# Swapping side chains on a minibinder against a Nocardia terpene synthase

The target was a terpene synthase from Nocardia.

Target sequence: MTVADDQELWCPLGSSVHPMREVIEAESAGWLDGHGVVPGDRRAGFWAGAPGALGSYTYPRGTREGTQLASDFISWLFAFDDLYCDGNRIGGDPVEFSGVIGEIVQVLEEPGAAGAGELPVARALRDLYGRVAGMASPVQRRRWADDTEKYLLTKLWEAGRRRAGSLPPLESYVHLRRLGGANVACLMLTDVSLGCEVPAEVLCGPQMSELVKAAADLADLDNDLLSYARESGPDEEFPINGVTAAAQHGAGDTAAAVARVQRFRNARMRTLLELSAHFAEPADSPAADFSRGVCDWVSGHIDWIMQSGRYSRLPLD

Starting binder sequence: GREEYIRELEEAERRALQVLEDFQDRYENADGMSDEELSRELLALIDELRETVKLFHRLRRLIAAS

Backbone model:
Amino acid sequence: MTVADDQELWCPLGSSVHPMREVIEAESAGWLDGHGVVPGDRRAGFWAGAPGALGSYTYPRGTREGTQLASDFISWLFAFDDLYCDGNRIGGDPVEFSGVIGEIVQVLEEPGAAGAGELPVARALRDLYGRVAGMASPVQRRRWADDTEKYLLTKLWEAGRRRAGSLPPLESYVHLRRLGGANVACLMLTDVSLGCEVPAEVLCGPQMSELVKAAADLADLDNDLLSYARESGPDEEFPINGVTAAAQHGAGDTAAAVARVQRFRNARMRTLLELSAHFAEPADSPAADFSRGVCDWVSGHIDWIMQSGRYSRLPLD
Amino acid sequence: GREEYIRELEEAERRALQVLEDFQDRYENADGMSDEELSRELLALIDELRETVKLFHRLRRLIAAS
Repeated sequence: MTVADDQELWCPLGSSVHPMREVIEAESAGWLDGHGVVPGDRRAGFWAGAPGALGSYTYPRGTREGTQLASDFISWLFAFDDLYCDGNRIGGDPVEFSGVIGEIVQVLEEPGAAGAGELPVARALRDLYGRVAGMASPVQRRRWADDTEKYLLTKLWEAGRRRAGSLPPLESYVHLRRLGGANVACLMLTDVSLGCEVPAEVLCGPQMSELVKAAADLADLDNDLLSYARESGPDEEFPINGVTAAAQHGAGDTAAAVARVQRFRNARMRTLLELSAHFAEPADSPAADFSRGVCDWVSGHIDWIMQSGRYSRLPLD
Repeated sequence: GREEYIRELEEAERRALQVLEDFQDRYENADGMSDEELSRELLALIDELRETVKLFHRLRRLIAAS
């Protein structure tokens, strides 16, 4: 059986942490709590998982403002998932959940139309949108907003999968998890955080697109590997997890399913390495900067998730 | 008026629940679907949910204002 502390996550990439991590973390907490997103009685527990540090690990070479933006967005994503996506809370009431999602999605579609009584989570996202708009081109902003919206809308569907008790085969599971997950939205801030812009034709090209997909798959599967034991306990709902998908589709026992997921994520790491080498020249180009930022994002995520000691829930699924 | 907006909101709620249930049924029966088919189905769901939640938001604002 996989236990988070016993998992080896192969990573041949070096990692670093943004030199301002402690300040960035404190400012993310001040910002999110200042909007009132996390209720006061839940704040200590929420911040104990160190979601405010992940941005400095995944954007270690960002500008001061760029890594702060990413850290705030990541902290927002953790808070949204923790507060709203649990089936025992508003996420279990489709009408109320659809109302919350509608208010938040409206921020991304009509950012100038703040309503009376706006939810703290919507107000915080509106602030993030304004900061992205100030730092990013319209193209960069739209792709970030579109991927964030896909994530939000997919959460409406996610609760139903637990009732079904089945997952598609591992490869299809990974595809769907990436398409509806928040990690691609995070990766769309990579060049913004560095103060540059990768050309859209390069980003949408087959090689850069596959690089981004490999990075998202690594984060998703590494989370699944480290969280499996907690998510599969006898009192837990049906786990939406790559180990579960592998087990349901011919992997044998749990150890064989874990090994299958490890081999899959290792293949994605090899793909990442090959594609990043493709973009290494010319070294001072936005494409090279973006590719290096994606690698930093992957190694930083692995570094952060392995350092947490006892693994806590990640809201980026 | 206000009564009309409330009826429209109730209909939108029923539609949202039906959309989610229909997709869940297809997902449960997805054994033989290619990744491309699953992607199309999920993206179609996302598009449909987007329009539904926008309608929810608009109607709730109109009801609150009336």

All structures and binding outcomes here were computed, and none was measured experimentally.

## Trial 1: Y27L and S39D

Applied to the starting design, Y27L and S39D strongly favored predicted binding. On binder helix 1, Leu27 kept the tyrosine's contacts with target Trp157 and Pro168, gave up Arg161, reached Leu176 and formed a backbone hydrogen bond with Ser172. On helix 2, Asp39 retained the serine's hydrogen bond to target His175 and added a salt bridge to Lys213. Snugger packing or charge pairing could explain the gain. This variant became the parent sequence, the base for further swaps.

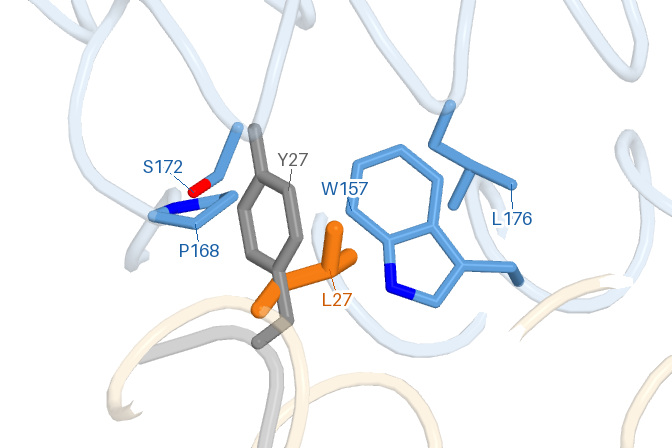
Y27L (old side chain gray, new orange) beside target Trp157, Pro168, Ser172 and Leu176 (blue), with the old binder laid onto the new pose. Here and below, any dashes link polar atoms that lie close in one sampled model; the description keeps to bonds found in a majority of the models.

## Trial 2: L20I, Q24Y and D39N

In the predictions, the L20I, Q24Y and D39N variant performed far worse than the parent sequence. Binder Leu20 had rested against target Leu156 and Trp157, whereas Ile20 only grazed the surface. Tyr24 moved the glutamine's hydrogen bond from target Arg161 to the Gly160 backbone, and neutral Asn39 kept none of the aspartate's contacts.

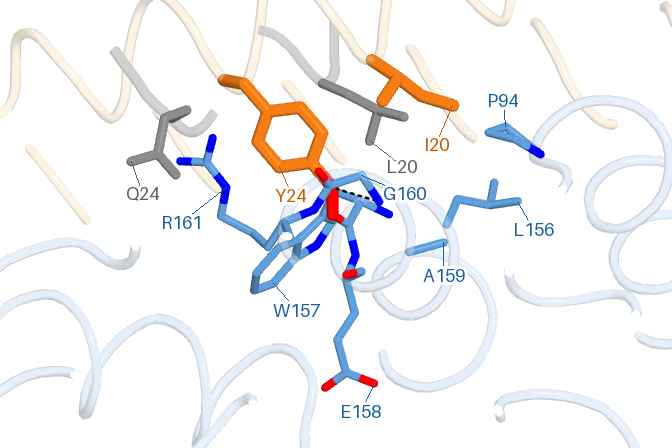
Q24Y and L20I near target Pro94, Leu156, Trp157, Gly160 and Arg161.

## Trial 3: L27F, L38A and V53E

The combination of L27F, L38A and V53E was predicted to lower affinity sharply. The binder shifted, and its bulkier Phe27 lost the leucine's contacts with target Trp157 and Ser172. Ala38 still touched target His175. Replacing Val53, which had met target Ile101 and Leu153, placed a carboxylate against Ile101 and Leu156, probably a poor setting for a charge.

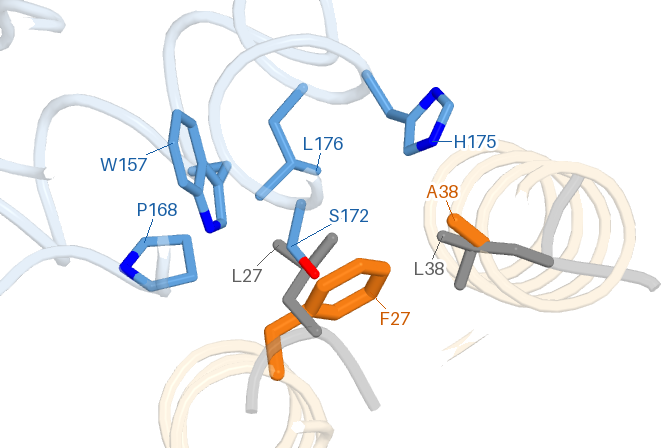
L27F and L38A with target Trp157, Pro168, Ser172, His175 and Leu176.

## Trial 4: F23R, E28I and L43V

With F23R, E28I and L43V, the design behaved as a weaker binder in the models. Ile28 extended its contacts beyond target Pro168 along the loop, but Arg23 abandoned target Trp157 and Leu176, and the shorter Val43 lost target Lys150. The added loop packing apparently could not offset the losses.

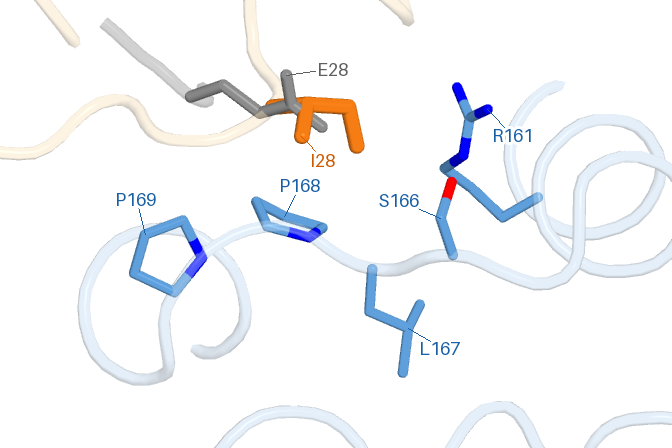
E28I beside target Arg161 and the loop from Ser166 to Pro169.

## Trial 5: Q24M, E28R and L49F

The Q24M, E28R and L49F variant was expected to associate far less readily than the parent sequence. Met24 stayed against target Arg161 but lacked the amide that had hydrogen-bonded to it. Arg28 left target Pro168, and Phe49 traded target Leu153 for Trp157. Binder Leu27 also lost its hold on target Ser172.

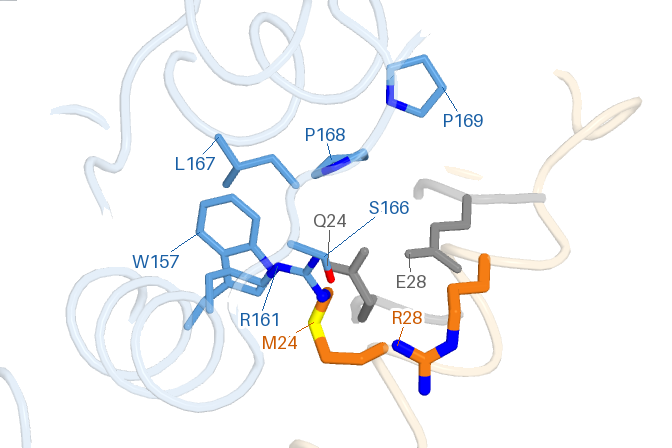
Q24M and E28R near target Trp157, Arg161, Ser166 and Pro168.

## Trial 6: E13F and D39Q

Applied to the parent sequence, E13F and D39Q disfavored predicted binding. Binder position 13, on helix 1, moved from target Val95 to Pro94, while Gln39 lost target His175 and Lys213. Like asparagine earlier, a neutral amide failed to reproduce the aspartate's contacts, although neither was tested alone.

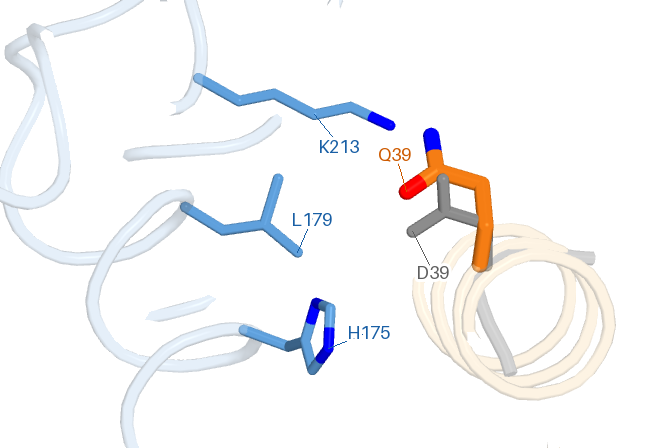
D39Q with target His175, Leu179 and Lys213.

## Trial 7: L38D

The L38D variant performed far worse than the parent sequence in the predictions. Binder Leu38, on helix 2, had leaned on target His175. The variant could not be placed reliably, so its contacts were unknown, but this lone swap suggested that the position needed nonpolar character or tolerated negative charge poorly.

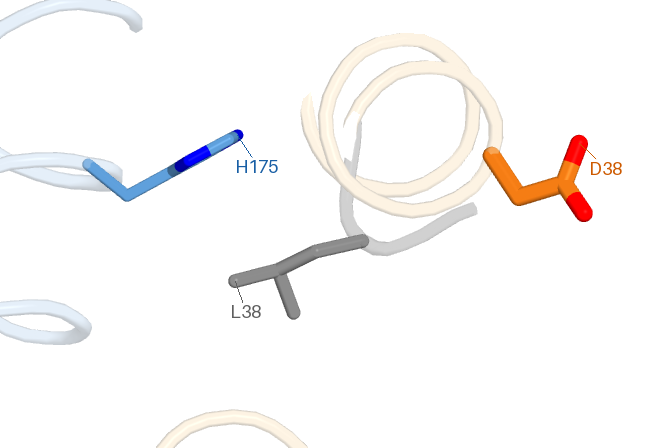
L38D near target His175, with the variant laid onto the earlier pose.

## Trial 8: F23Q and I46E

The F23Q and I46E pair was computed to be strongly affinity-lowering. Binder Phe23 had covered target Trp157 and Leu176, while Ile46 had only brushed target Lys150, Leu153 and Thr154. No dependable complex emerged. Two polar replacements may have disrupted hydrophobic packing at the interface or within the binder.

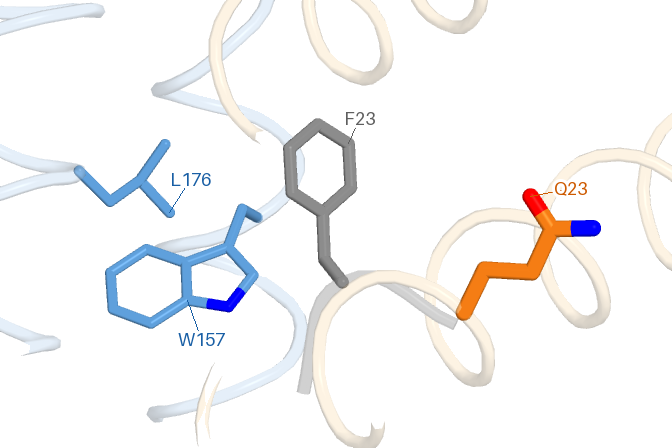
F23Q near target Trp157 and Leu176, with the variant laid onto the earlier pose.

## Trial 9: F23L, D35L and L49W

The F23L, D35L and L49W variant behaved as a severely compromised binder in the models. Leu23 kept target Trp157 but lost Leu176, and Trp49 kept target Leu156 but lost Leu153. Leu35 touched target His175, as the aspartate had. All three newcomers were hydrophobic, so shape probably mattered as well as polarity.

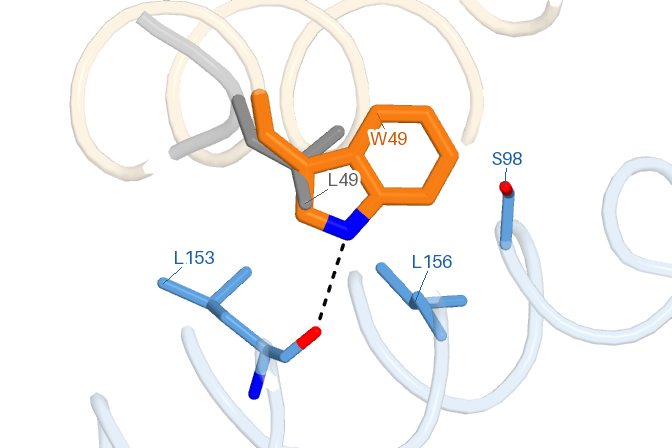
L49W with target Ser98, Leu153 and Leu156.

## Trial 10: L42M, L43E and H57N

With L42M, L43E and H57N, the binder was predicted to associate less readily than the parent sequence. Met42 added target Leu176, and Glu43 turned a packing contact with target Lys150 into a salt bridge. Asn57 hydrogen-bonded to the target's Gly102 backbone but left Glu103. These mostly favorable changes did not explain the decline, though binder Leu27 again lost target Ser172.

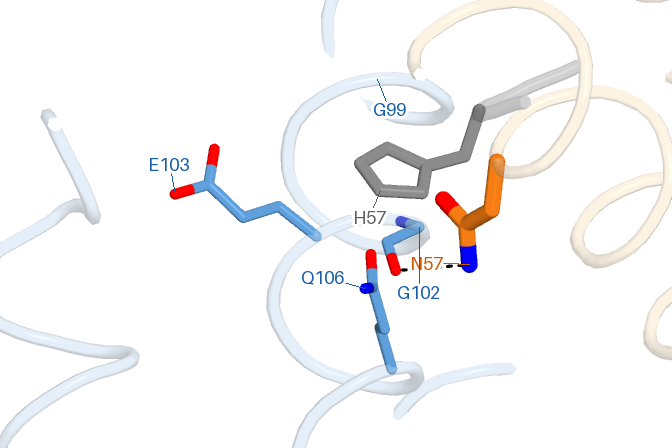
H57N beside target Gly99, Gly102, Glu103 and Gln106.

## Trial 11: D39Y and L43M

Introducing D39Y and L43M strongly disfavored predicted binding. Met43 kept target Lys150 and added Leu179, but Tyr39 merely skimmed that leucine, giving up the aspartate's bonds to target His175 and Lys213. A large ring seemed a poor substitute for the compact carboxylate.

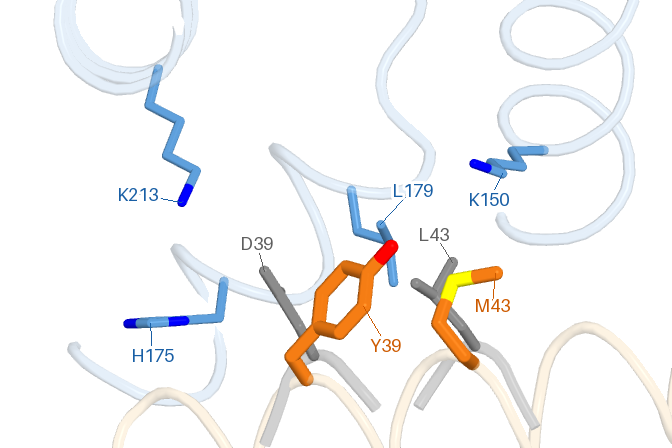
D39Y and L43M with target Lys150, His175, Leu179 and Lys213.

## Trial 12: A16M

Against the target, the A16M variant was predicted to perform better than the parent sequence. Binder Ala16, on helix 1, had made no lasting contact, whereas methionine reached target Val95 and Ser98. Nearby, binder Leu17 gained target Val95 and binder Leu20 gained target Pro94. The longer nonpolar side chain probably filled unused space, and it was carried into the parent sequence.

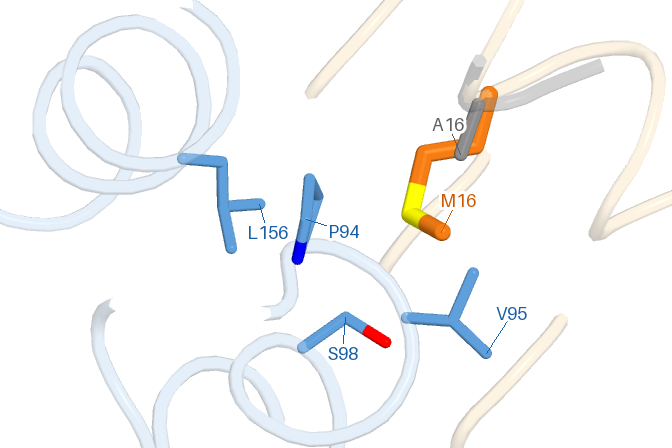
A16M among target Pro94, Val95, Ser98 and Leu156.

## Trial 13: K54V and R61T

The K54V and R61T variant was predicted to roughly preserve affinity. Val54 gave up the lysine's salt bridge to target Glu109, and Thr61 lost a faint contact with target Gln106. Either these mattered little, or a new salt bridge from binder Asp39 to target Arg178 compensated. Neither swap was kept.

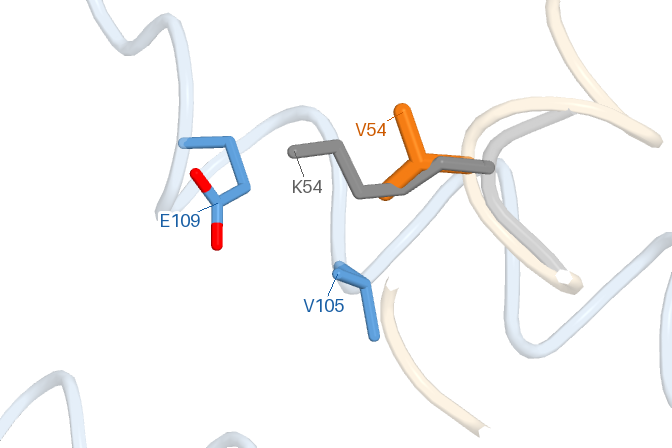
K54V near target Val105 and Glu109.

## Trial 14: F23M, L43R and F56M

The F23M, L43R and F56M variant behaved as an improved binder in the models and became the parent sequence. Flexible Met23 spanned target Trp157 and Leu176, as phenylalanine had. Arg43 kept target Leu179 but approached the like charge of Lys150, and Met56 lost target Val95. Binder Met16 and Leu17 gained target Pro94, while binder Asp39 lost its bridge to target Lys213. These mixed changes did not clearly account for the gain.

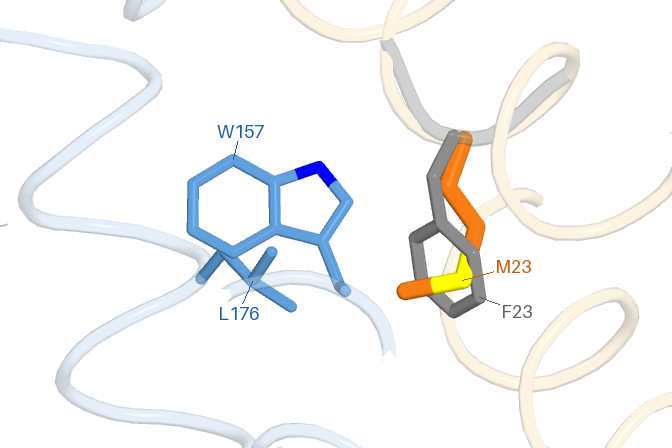
F23M with target Trp157 and Leu176.

## Trial 15: Q24D

The Q24D variant was expected to associate about as readily as the parent sequence. Asp24 retained the glutamine's hydrogen bond to target Trp157 and formed a salt bridge with Arg161, but binder Glu21 lost its own bridge to that arginine. One ion pair seemingly replaced another, and Gln24 stayed.

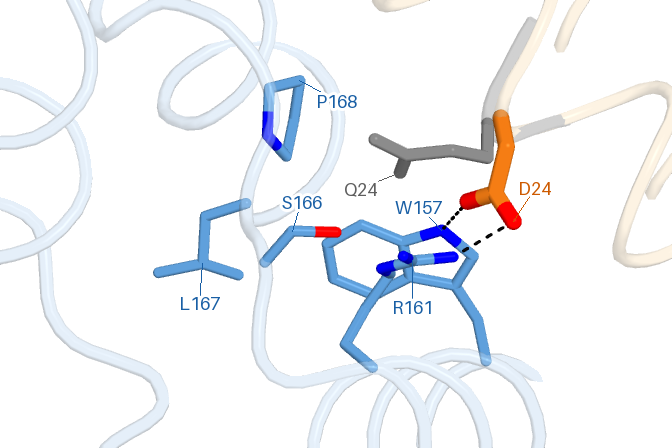
Q24D beside target Trp157 and Arg161.

## Trial 16: L38I, D39G and L49Y

Applied together, L38I, D39G and L49Y heavily disfavored predicted binding. Ile38 added target Leu179, Gly39 lost target His175, and Tyr49 exchanged target Leu153 for Leu156. The binder moved, and its Met16 parted from target Pro94 and Val95. Glycine may have loosened helix 2, or tyrosine may have crowded the interface.

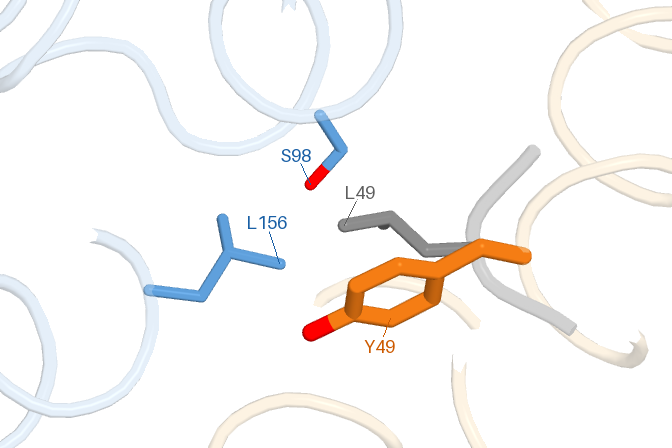
L49Y near target Ser98 and Leu156, with the old binder laid onto the new pose.

## Trial 17: E28T and R60L

The E28T and R60L variant performed on par with the parent sequence in the predictions. Thr28 loosened the contact with target Pro168, and Leu60 lost the arginine's hydrogen bonds to target Ser98 and the Val95 backbone. These contacts appeared dispensable, but the swaps offered no clear gain and were dropped.

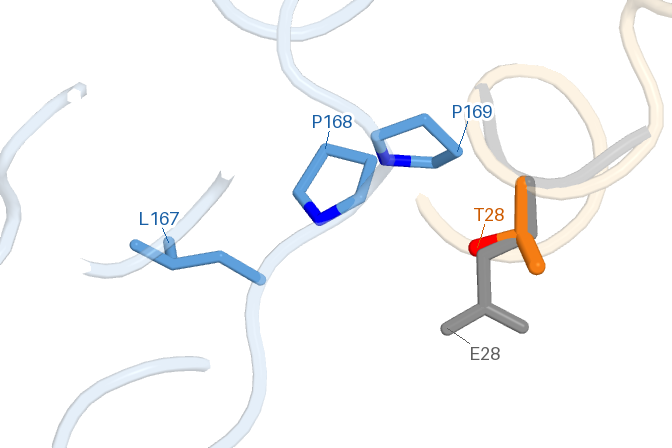
E28T beside target Leu167, Pro168 and Pro169.

## The resulting design

The best design came from trial 14 and carried A16M, F23M, Y27L, S39D, L43R and F56M. It was predicted to bind far better than the start, with a confidently modelled interface.

Final binder sequence: GREEYIRELEEAERRMLQVLEDMQDRLENADGMSDEELDRELRALIDELRETVKLMHRLRRLIAAS

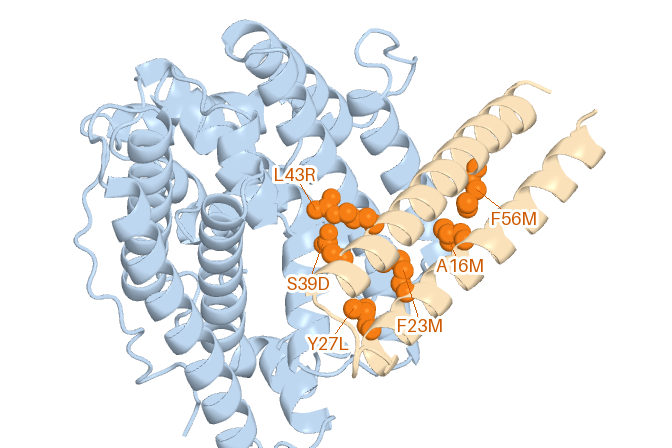
The whole final complex, with the target pale blue, the binder pale orange and side chains that differ from the start as orange spheres.

## What this target wants from a binder

On binder helix 1, the predictions favored nonpolar side chains with suitable reach: Met16 against target Pro94, Val95 and Ser98, Leu20 against target Leu156 and Trp157, and methionine or phenylalanine at 23 across target Trp157 and Leu176. Binder Leu27 shared that patch, and its backbone hydrogen bond to target Ser172 vanished in many poorer variants. Only Met16 showed a benefit in isolation.

On helix 2, they favored Leu38 and Asp39 against target His175, with Leu49 and Val53 against target Leu153. Polar contacts from binder positions 54 and 60 seemed optional.

The predictions argued most directly against aspartate at binder position 38. Combined swaps also suggested avoiding polar residues at 23, aromatic rings at 27 or 49, negative charge at 53 and replacement of Asp39.